Refining an antibody against a subtilisin inhibitor domain

The target is the Inhibitor I9 domain of subtilisin-like protease 9 from Arthroderma otae: SYIVVMKGAVTEAEFKDHQVWASRIHRRSKRDGAADGLDGLKTTFDFQGFKAYCGTFDKESIERITRSSDVDYVEADRVVKM

The starting antibody Fv, numbered sequentially along each chain, is: VH: QVQLQESGPGLVKPSETLSLTCTVSGGPINEESVHWGWIRQPPGKGLEWIGSIDSIGKTYYNPSLKSRVTISVDTSKNQFSLKMNSMTAADTAVYYCAREGTFLELDDYTQYLYLFDYWGQGTLVTVSS VL: QSALTQPPSVSGAPGQRVAISCTGSSANSGDLDDVHWYQQLPRTAPKLLIYGSSNRPSGVPDRFSGSQSGTSASLVITGLQPEDEADYFCQSYEHAIKISVFGTGTKVTVL

The predicted pose of the binder on its target:
Amino acid sequence: SYIVVMKGAVTEAEFKDHQVWASRIHRRSKRDGAADGLDGLKTTFDFQGFKAYCGTFDKESIERITRSSDVDYVEADRVVKM
Amino acid sequence: QVQLQESGPGLVKPSETLSLTCTVSGGPINEESVHWGWIRQPPGKGLEWIGSIDSIGKTYYNPSLKSRVTISVDTSKNQFSLKMNSMTAADTAVYYCAREGTFLELDDYTQYLYLFDYWGQGTLVTVSS
Amino acid sequence: QSALTQPPSVSGAPGQRVAISCTGSSANSGDLDDVHWYQQLPRTAPKLLIYGSSNRPSGVPDRFSGSQSGTSASLVITGLQPEDEADYFCQSYEHAIKISVFGTGTKVTVL
């Protein structure tokens, strides 16, 4: 599990576009068998300028997501309660 | 149907600034699902994306050209424009404006596709003294 | 900077099959995003030929097909005809850094 936090300058349109892209990365990984039992993007947070989502991704998928210029940081979702 | 037409000078002196305008007809330029792009092609060579602009004015540029390129949009005239500083002979090319589709709605999901579905006819810009 | 590499030229006799590869740089993410293909007839603007790896817009003959796997995509022309003599470009969007990249281009010659 991971939480992905977007940079403050990311717009609503950019956030939506990123979510679709992240979901597509997961679908390709699942087709290849690397993400068995994982759900990809699950929940989004969008309030008062804070934009983030959580989900279950394999290691290669989350590494690709982390390299996005829209992403501020990524943390494991073991400790985050929003 | 959407149509695009480039306009501007065909000859630019070295070190000067190129200014081109693309006039969009058959549809509004401020459509949220599209970006507007500039692409160039030196004679006998391949296509090079210069940059794109979204409906609210946010710009995206080819990193190799970013320092000397500005793209802008004028919604009241249904136009978008390219400004490229410090022109050299290497910048001689046909310049195209194009509509960049950003997403496609399918039966039960939205797919984001960044492709160029409508192109202008192109305008040759020659850099010569 | 991302690059999409295509062979400079391919040729075939009328009725034959030709294939054009489009190979992405591994430096950018490993996997290539969806690839689109454009046909550019002499002295004309490019025209969208294949989108989303394998989809044909209305009016494109079914002898044109596309496929994609990993860092590579392919455009195949079967039943090659004289009017298919053109330049062909692949294009992809590198989502992580928000740039569009065209391939180096392939000239198809009909013998």
């Amino acid at each position: 599990s991971y939480i992905v936090v977007m940079k403050g300058a990311v717009t609503e349109a950019e956030f939506k576009d990123h979510q679709v892209w992240a979901s597509r990365i997961h679908r390709r990984s699942k087709r290849d068998g690397a993400a068995d039992g994982l759900d990809g993007l699950k929940t989004t947070f969008d309030f008062q300028g804070f934009k983030a989502y959580c989900g279950t991704f394999d290691k290669e998928s989350i590494e690709r997501i982390t390299r996005s210029s829209d992403v501020d940081y990524v943390e494991a979702d073991r400790v985050v309660k929003m | 149907q959407v149509q695009l037409q480039e306009s501007g000078p065909g000859l630019v002196k070295p070190s000067e600034t190129l200014s081109l305008t693309c006039t969009v007809s058959g549809g509004p330029i401020n459509e949220e699902s599209v970006h507007w792009g500039w692409i160039r092609q030196p004679p006998g060579k391949g296509l090079e994306w210069i940059g794109s602009i979204d409906s609210i004015g946010k710009t995206y540029y080819n990193p190799s050209l970013k320092s000397r390129v500005t793209i802008s949009v004028d919604t009241s005239k249904n136009q978008f424009s390219l400004k490229m500083n410090s022109m050299t002979a290497a910048d001689t090319a046909v310049y195209y404006c194009a509509r960049e589709g950003t997403f496609l709605e399918l039966d039960d999901y939205t797919q984001y596709l960044y492709l160029f579905d409508y192109w202008g006819q192109g305008t040759l810009v020659t850099v010569s003294s | 900077q991302s690059a999409l590499t295509q062979p400079p030229s391919v040729s075939g006799a009328p009725g034959q099959r030709v294939a054009i590869s489009c190979t992405g740089s591994s430096a950018n993410s490993g996997d290539l995003d969806d690839v689109h293909w454009y046909q550019q007839l002499p002295r004309t603007a490019p025209k969208l030929l294949i989108y989303g790896s394998s989809n044909r817009p209305s009016g494109v003959p079914d002898r044109f097909s596309g496929s994609q796997s990993g860092t590579s995509a392919s455009l195949v022309i079967t039943g090659l005809q004289p009017e298919d003599e053109a330049d062909y470009f692949c294009q992809s969007y590198e989502h992580a850094i928000k740039i569009s990249v065209f391939g180096t281009g392939t000239k198809v010659t009909v013998l």

All structures and binding outcomes here are computed predictions, not measurements.

Would light S29G/H95F help or hurt the interaction with the target? Prediction: it hurts. In the starting design, our first incumbent, light H95 hydrogen-bonds to target D17 and rests against D17 and W21, while light S29 grazes target R64 and R67. Phenylalanine cannot make that hydrogen bond, but the variant has no reliable placement, and neither change can be blamed alone.

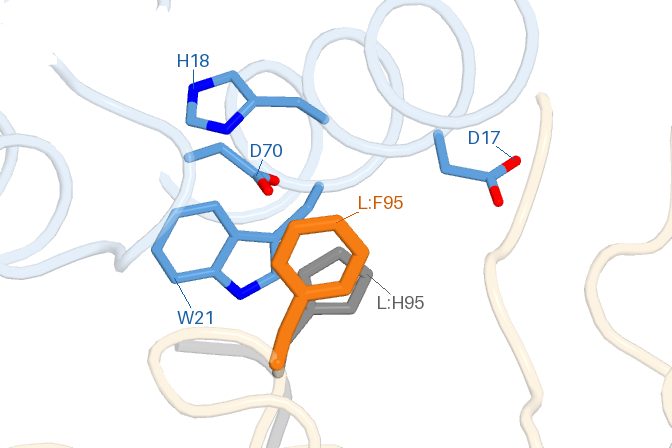
Light H95F beside target D17, H18 and W21, with the old side chain gray, the new one orange and target residues blue. Throughout, dashed lines are the polar contacts of just the one model drawn; a bond that most other predictions lack is treated as absent in the text.

Could you say whether light S29D/H95Y favours binding? Prediction: no, it is unfavourable. The same positions receive an acid and a larger, hydroxyl-bearing ring. How this variant sits is uncertain, so no new contacts explain the setback.

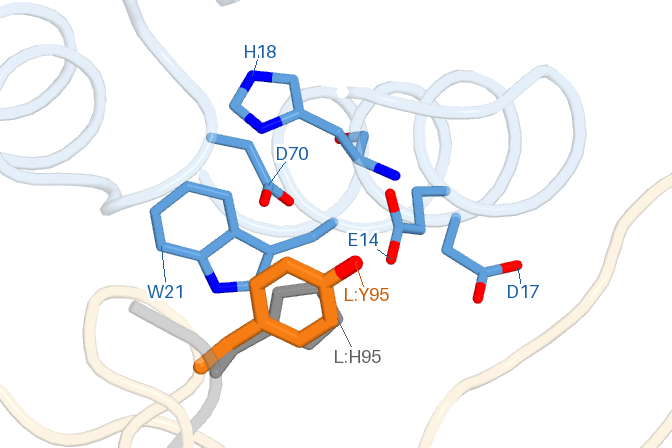
Light H95Y near target E14, D17, H18 and W21.

How would you rate heavy Y112F with light L32R/H95W: helps, hurts or neutral? Prediction: it hurts. Heavy Y112 lies against target D17 and V20, and the backbone of light L32 hydrogen-bonds to target R28. An arginine there might repel R28, or tryptophan might crowd the light H95 site, but without a dependable pose both are guesses.

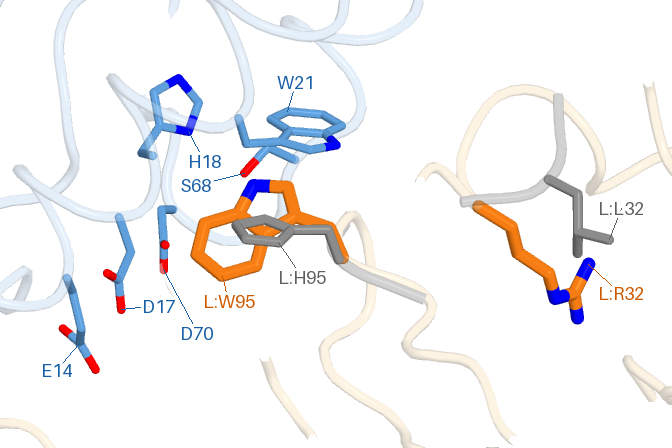
Light L32R/H95W, with target D17, H18, W21 and S68.

Is light D33S/D34Y likely to harm binding? Prediction: no, it is about neutral, and the incumbent stays. Light D33 trades a salt bridge with target R64 for a serine hydrogen bond to R24. Light D34 loses its bridges to target R24 and R28, and the tyrosine only brushes R24. The contacts do not explain why this costs so little.

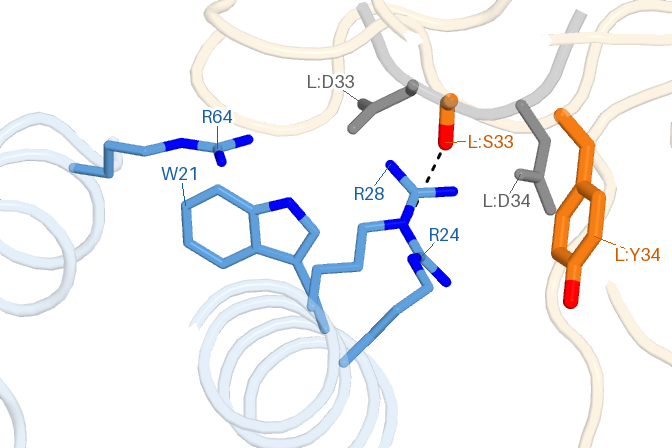
Light D33S/D34Y beside target R24, R28 and R64.

Would heavy D54Y/T110L with light H95F help or hurt? Prediction: it helps, and becomes the incumbent. Light F95 gives up the hydrogen bond but nestles against target H18 as well as D17 and W21, a ring-rich patch suited to an aromatic side chain. Heavy 54 still lacks a steady contact, and heavy 110 still only skims target V20. Elsewhere, heavy Y109 and Q111 meet target R27 and R24 respectively, while light K98 loses its bridge to target E14. Light H95F also appears in the first step, so the accompanying changes evidently matter.

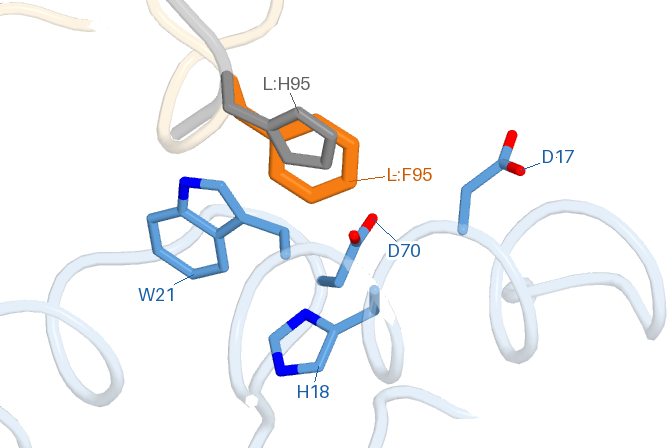
Light H95F among target D17, H18, W21 and D70.

Is light D34Q/F95R a favourable change? Prediction: no, it is strongly unfavourable, with no trustworthy pose. Glutamine removes the charge that pairs with target R24 and R28, and arginine replaces the ring lying against target D17, H18 and W21. Since losing light D34 is tolerated in an earlier step, F95R seems the likelier cause.

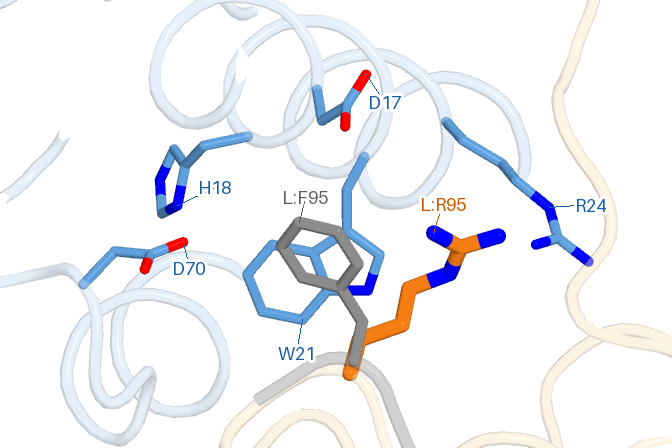
Light F95R near target D17, H18 and W21, with the two designs overlaid.

Does heavy F103Y with light G30E help, hurt or make no difference? Prediction: it helps, and both changes carry forward. Light G30 has no lasting contact, whereas glutamate forms a salt bridge with target R67. Heavy 103 holds no steady contact either way, and heavy K58 gains a hydrogen bond to the backbone of target A9. The new charge pair is a plausible contributor.

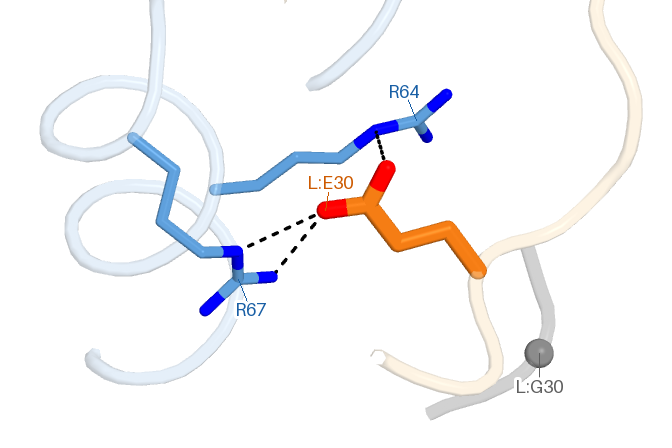
Light G30E beside target R64 and R67.

Is heavy Y60G with light A96S likely to be harmful? Prediction: yes, likely harmful. Glycine removes the hydrogen bond from heavy Y60 to target E14. Light S96 keeps the backbone hydrogen bonds to target S69 but loses alanine's packing against W21. New links from light D33 to target W21 and light K98 to target E14 apparently fail to compensate.

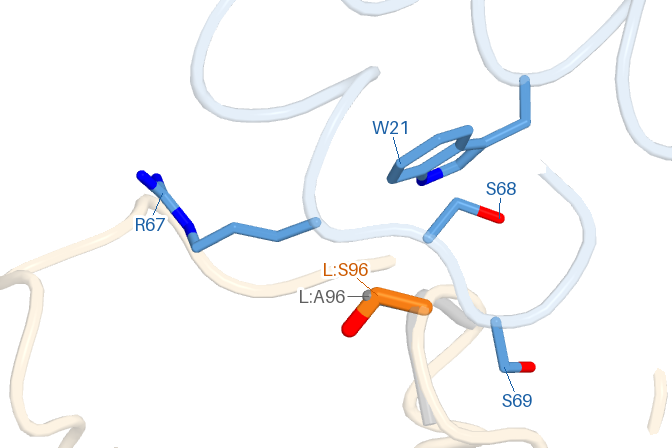
Light A96S near target W21, S68 and S69.

Would heavy Y54E/K58N with light E30W help or hurt? Prediction: it hurts badly. In the incumbent, heavy Y54 now leans on target E14, heavy K58 forms a salt bridge with it, and light E30 pairs with target R67. The variant cannot be placed reliably, but removing two charge pairs and putting an acid near target E14 could explain the drop.

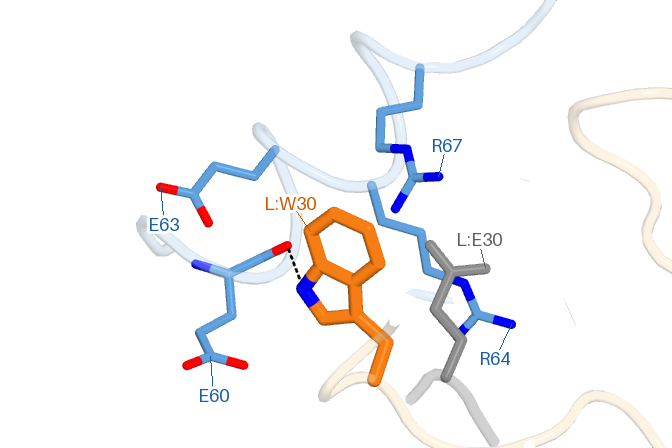
Light E30W beside target E60, R64 and R67.

Could you say whether heavy Y109R/Q111E/Y114S is favourable? Prediction: yes, and all three changes are kept. Heavy Q111 merely rests on target R24, while glutamate bridges both R24 and R27. This may outweigh two apparent costs. Heavy R109 still lies against target R27 but brings a like charge in place of tyrosine's hydrogen bond and V20 contact, and heavy S114 loses the hydrogen bond to target D17.

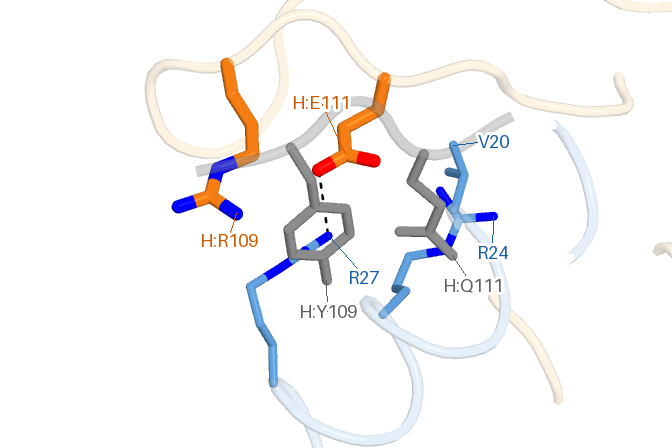
Heavy Y109R/Q111E near target V20, R24 and R27, with the two designs overlaid.

How would you rate light F95T/A96S? Prediction: it hurts greatly, leaving the pose unresolved. Threonine is probably too small to cover target D17, H18 and W21 as phenylalanine does. Light A96S, beside target S69, also belongs to an earlier losing step and may share the blame.

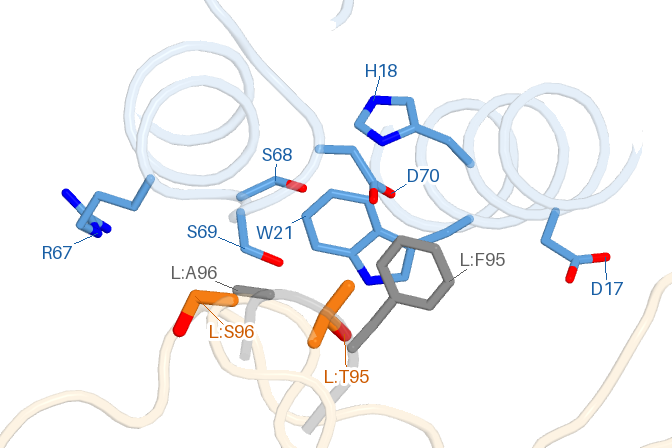
Light F95T/A96S near target H18, W21 and S69, with the two designs overlaid.

Is heavy I56N/K58R/L115N likely to harm binding? Prediction: no, it is likely a large benefit, and becomes the incumbent. Heavy N56 hydrogen-bonds to target E14, where isoleucine has no stable partner. Heavy R58 preserves lysine's contacts with target E14 and the A9 backbone, and heavy 115 remains without a steady contact. Heavy Y103 and E111 gain packing against target V20 and R24 respectively, and light D33 bridges to R24. Fuller polar pairing around target E14 may contribute, though no change is tested alone.

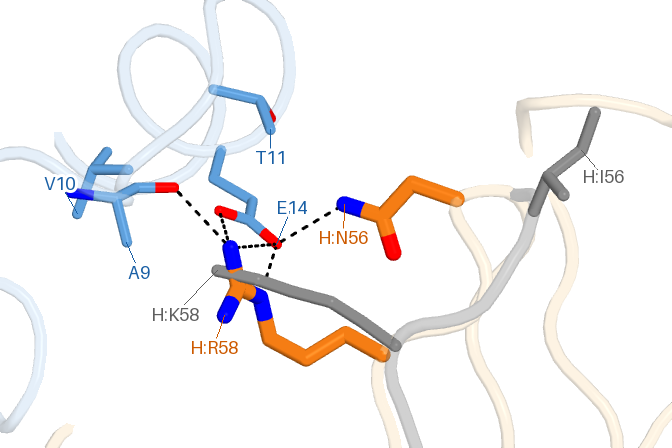
Heavy I56N/K58R beside target A9, T11 and E14.

Would light D31P/N55D help or hurt? Prediction: it helps, and both changes stay. Light D31 sits near another acid, target D32, whereas proline is uncharged and settles against target R64, so relief of repulsion is a reasonable inference. Light 55 has no steady contact before or after, and the bridge from heavy E111 to target R24 reappears.

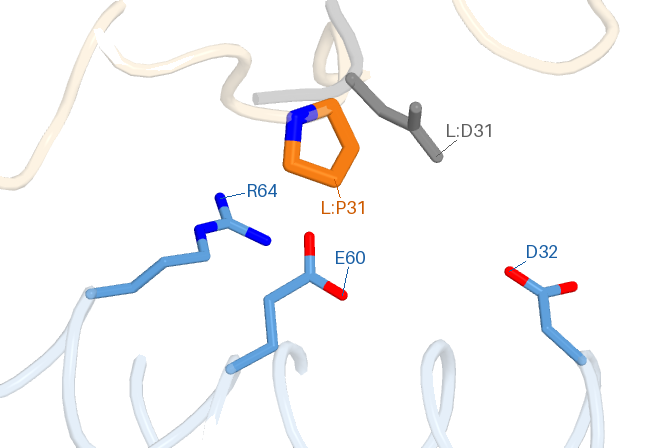
Light D31P near target D32, E60 and R64.

Is heavy L106I/L110G/Y112N favourable for binding? Prediction: no, it is very unfavourable. The two leucines make only glancing contacts, but heavy Y112 presses on target D17, and asparagine merely grazes W21 and R24. The antibody shifts, and heavy Y103 also loses the hydrogen bond and packing it now has with target D17, despite new light-chain contacts elsewhere. The original side chains may help hold this loop in shape.

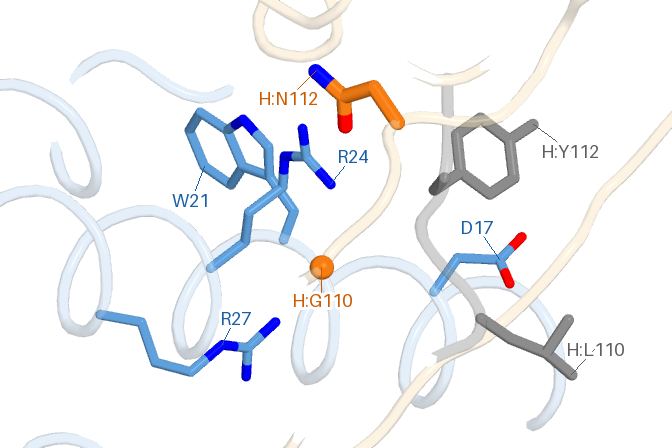
Heavy L110G/Y112N beside target D17, W21 and R24.

Does light P31S/D34E rate as helpful, harmful or neutral? Prediction: harmful. Serine gives up proline's packing against target R64. Light E34 keeps its charge yet only skims target R24 and R28, where aspartate forms salt bridges with both, suggesting that these pairs depend on geometry as well as charge.

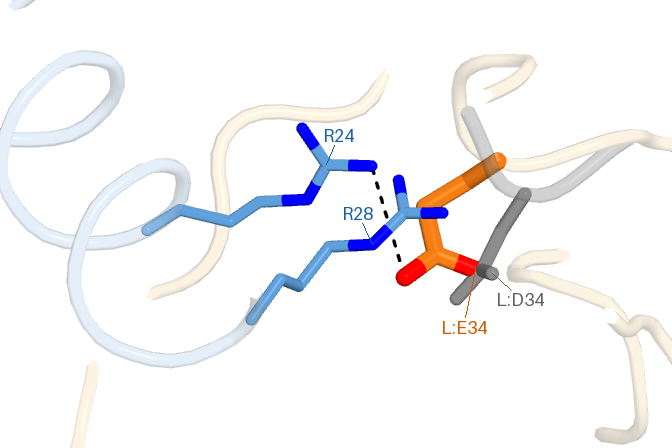
Light D34E beside target R24 and R28.

The best design carries heavy D54Y/I56N/K58R/F103Y/Y109R/T110L/Q111E/Y114S/L115N and light G30E/D31P/N55D/H95F. It is predicted to bind far better than the start, with a confidently modelled interface: VH: QVQLQESGPGLVKPSETLSLTCTVSGGPINEESVHWGWIRQPPGKGLEWIGSIYSNGRTYYNPSLKSRVTISVDTSKNQFSLKMNSMTAADTAVYYCAREGTYLELDDRLEYLSNFDYWGQGTLVTVSS VL: QSALTQPPSVSGAPGQRVAISCTGSSANSEPLDDVHWYQQLPRTAPKLLIYGSSDRPSGVPDRFSGSQSGTSASLVITGLQPEDEADYFCQSYEFAIKISVFGTGTKVTVL

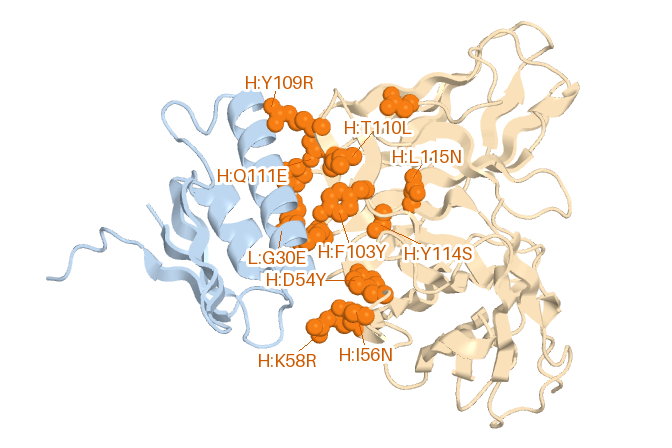
The final complex, with the target pale blue, the binder pale orange and side chains that differ from the start as orange spheres.

The predictions favour acids facing the target's arginines: heavy E111 for target R24 and R27, light D33 and D34 for target R24 and R28, and light E30 for target R64 and R67. The target's acids call for bases or hydrogen-bond donors, with heavy N56 and R58 at target E14 and light K98 at target D70.

Along target D17, H18, V20 and W21, the preferred design places aromatic rings at light F95 and heavy Y103 and Y112. Small, nonpolar light A96 fits against target W21 while its backbone bonds to S69, and uncharged light P31 rests on target R64.

The predictions discourage acids near target E14 or D32, small or charged replacements for those rings, and stripping heavy Y60 of its side chain. Even lengthening light D34 to glutamate calls for caution. Because every step combines changes, these preferences are inferences from groups of substitutions, and some retained changes may simply be passengers.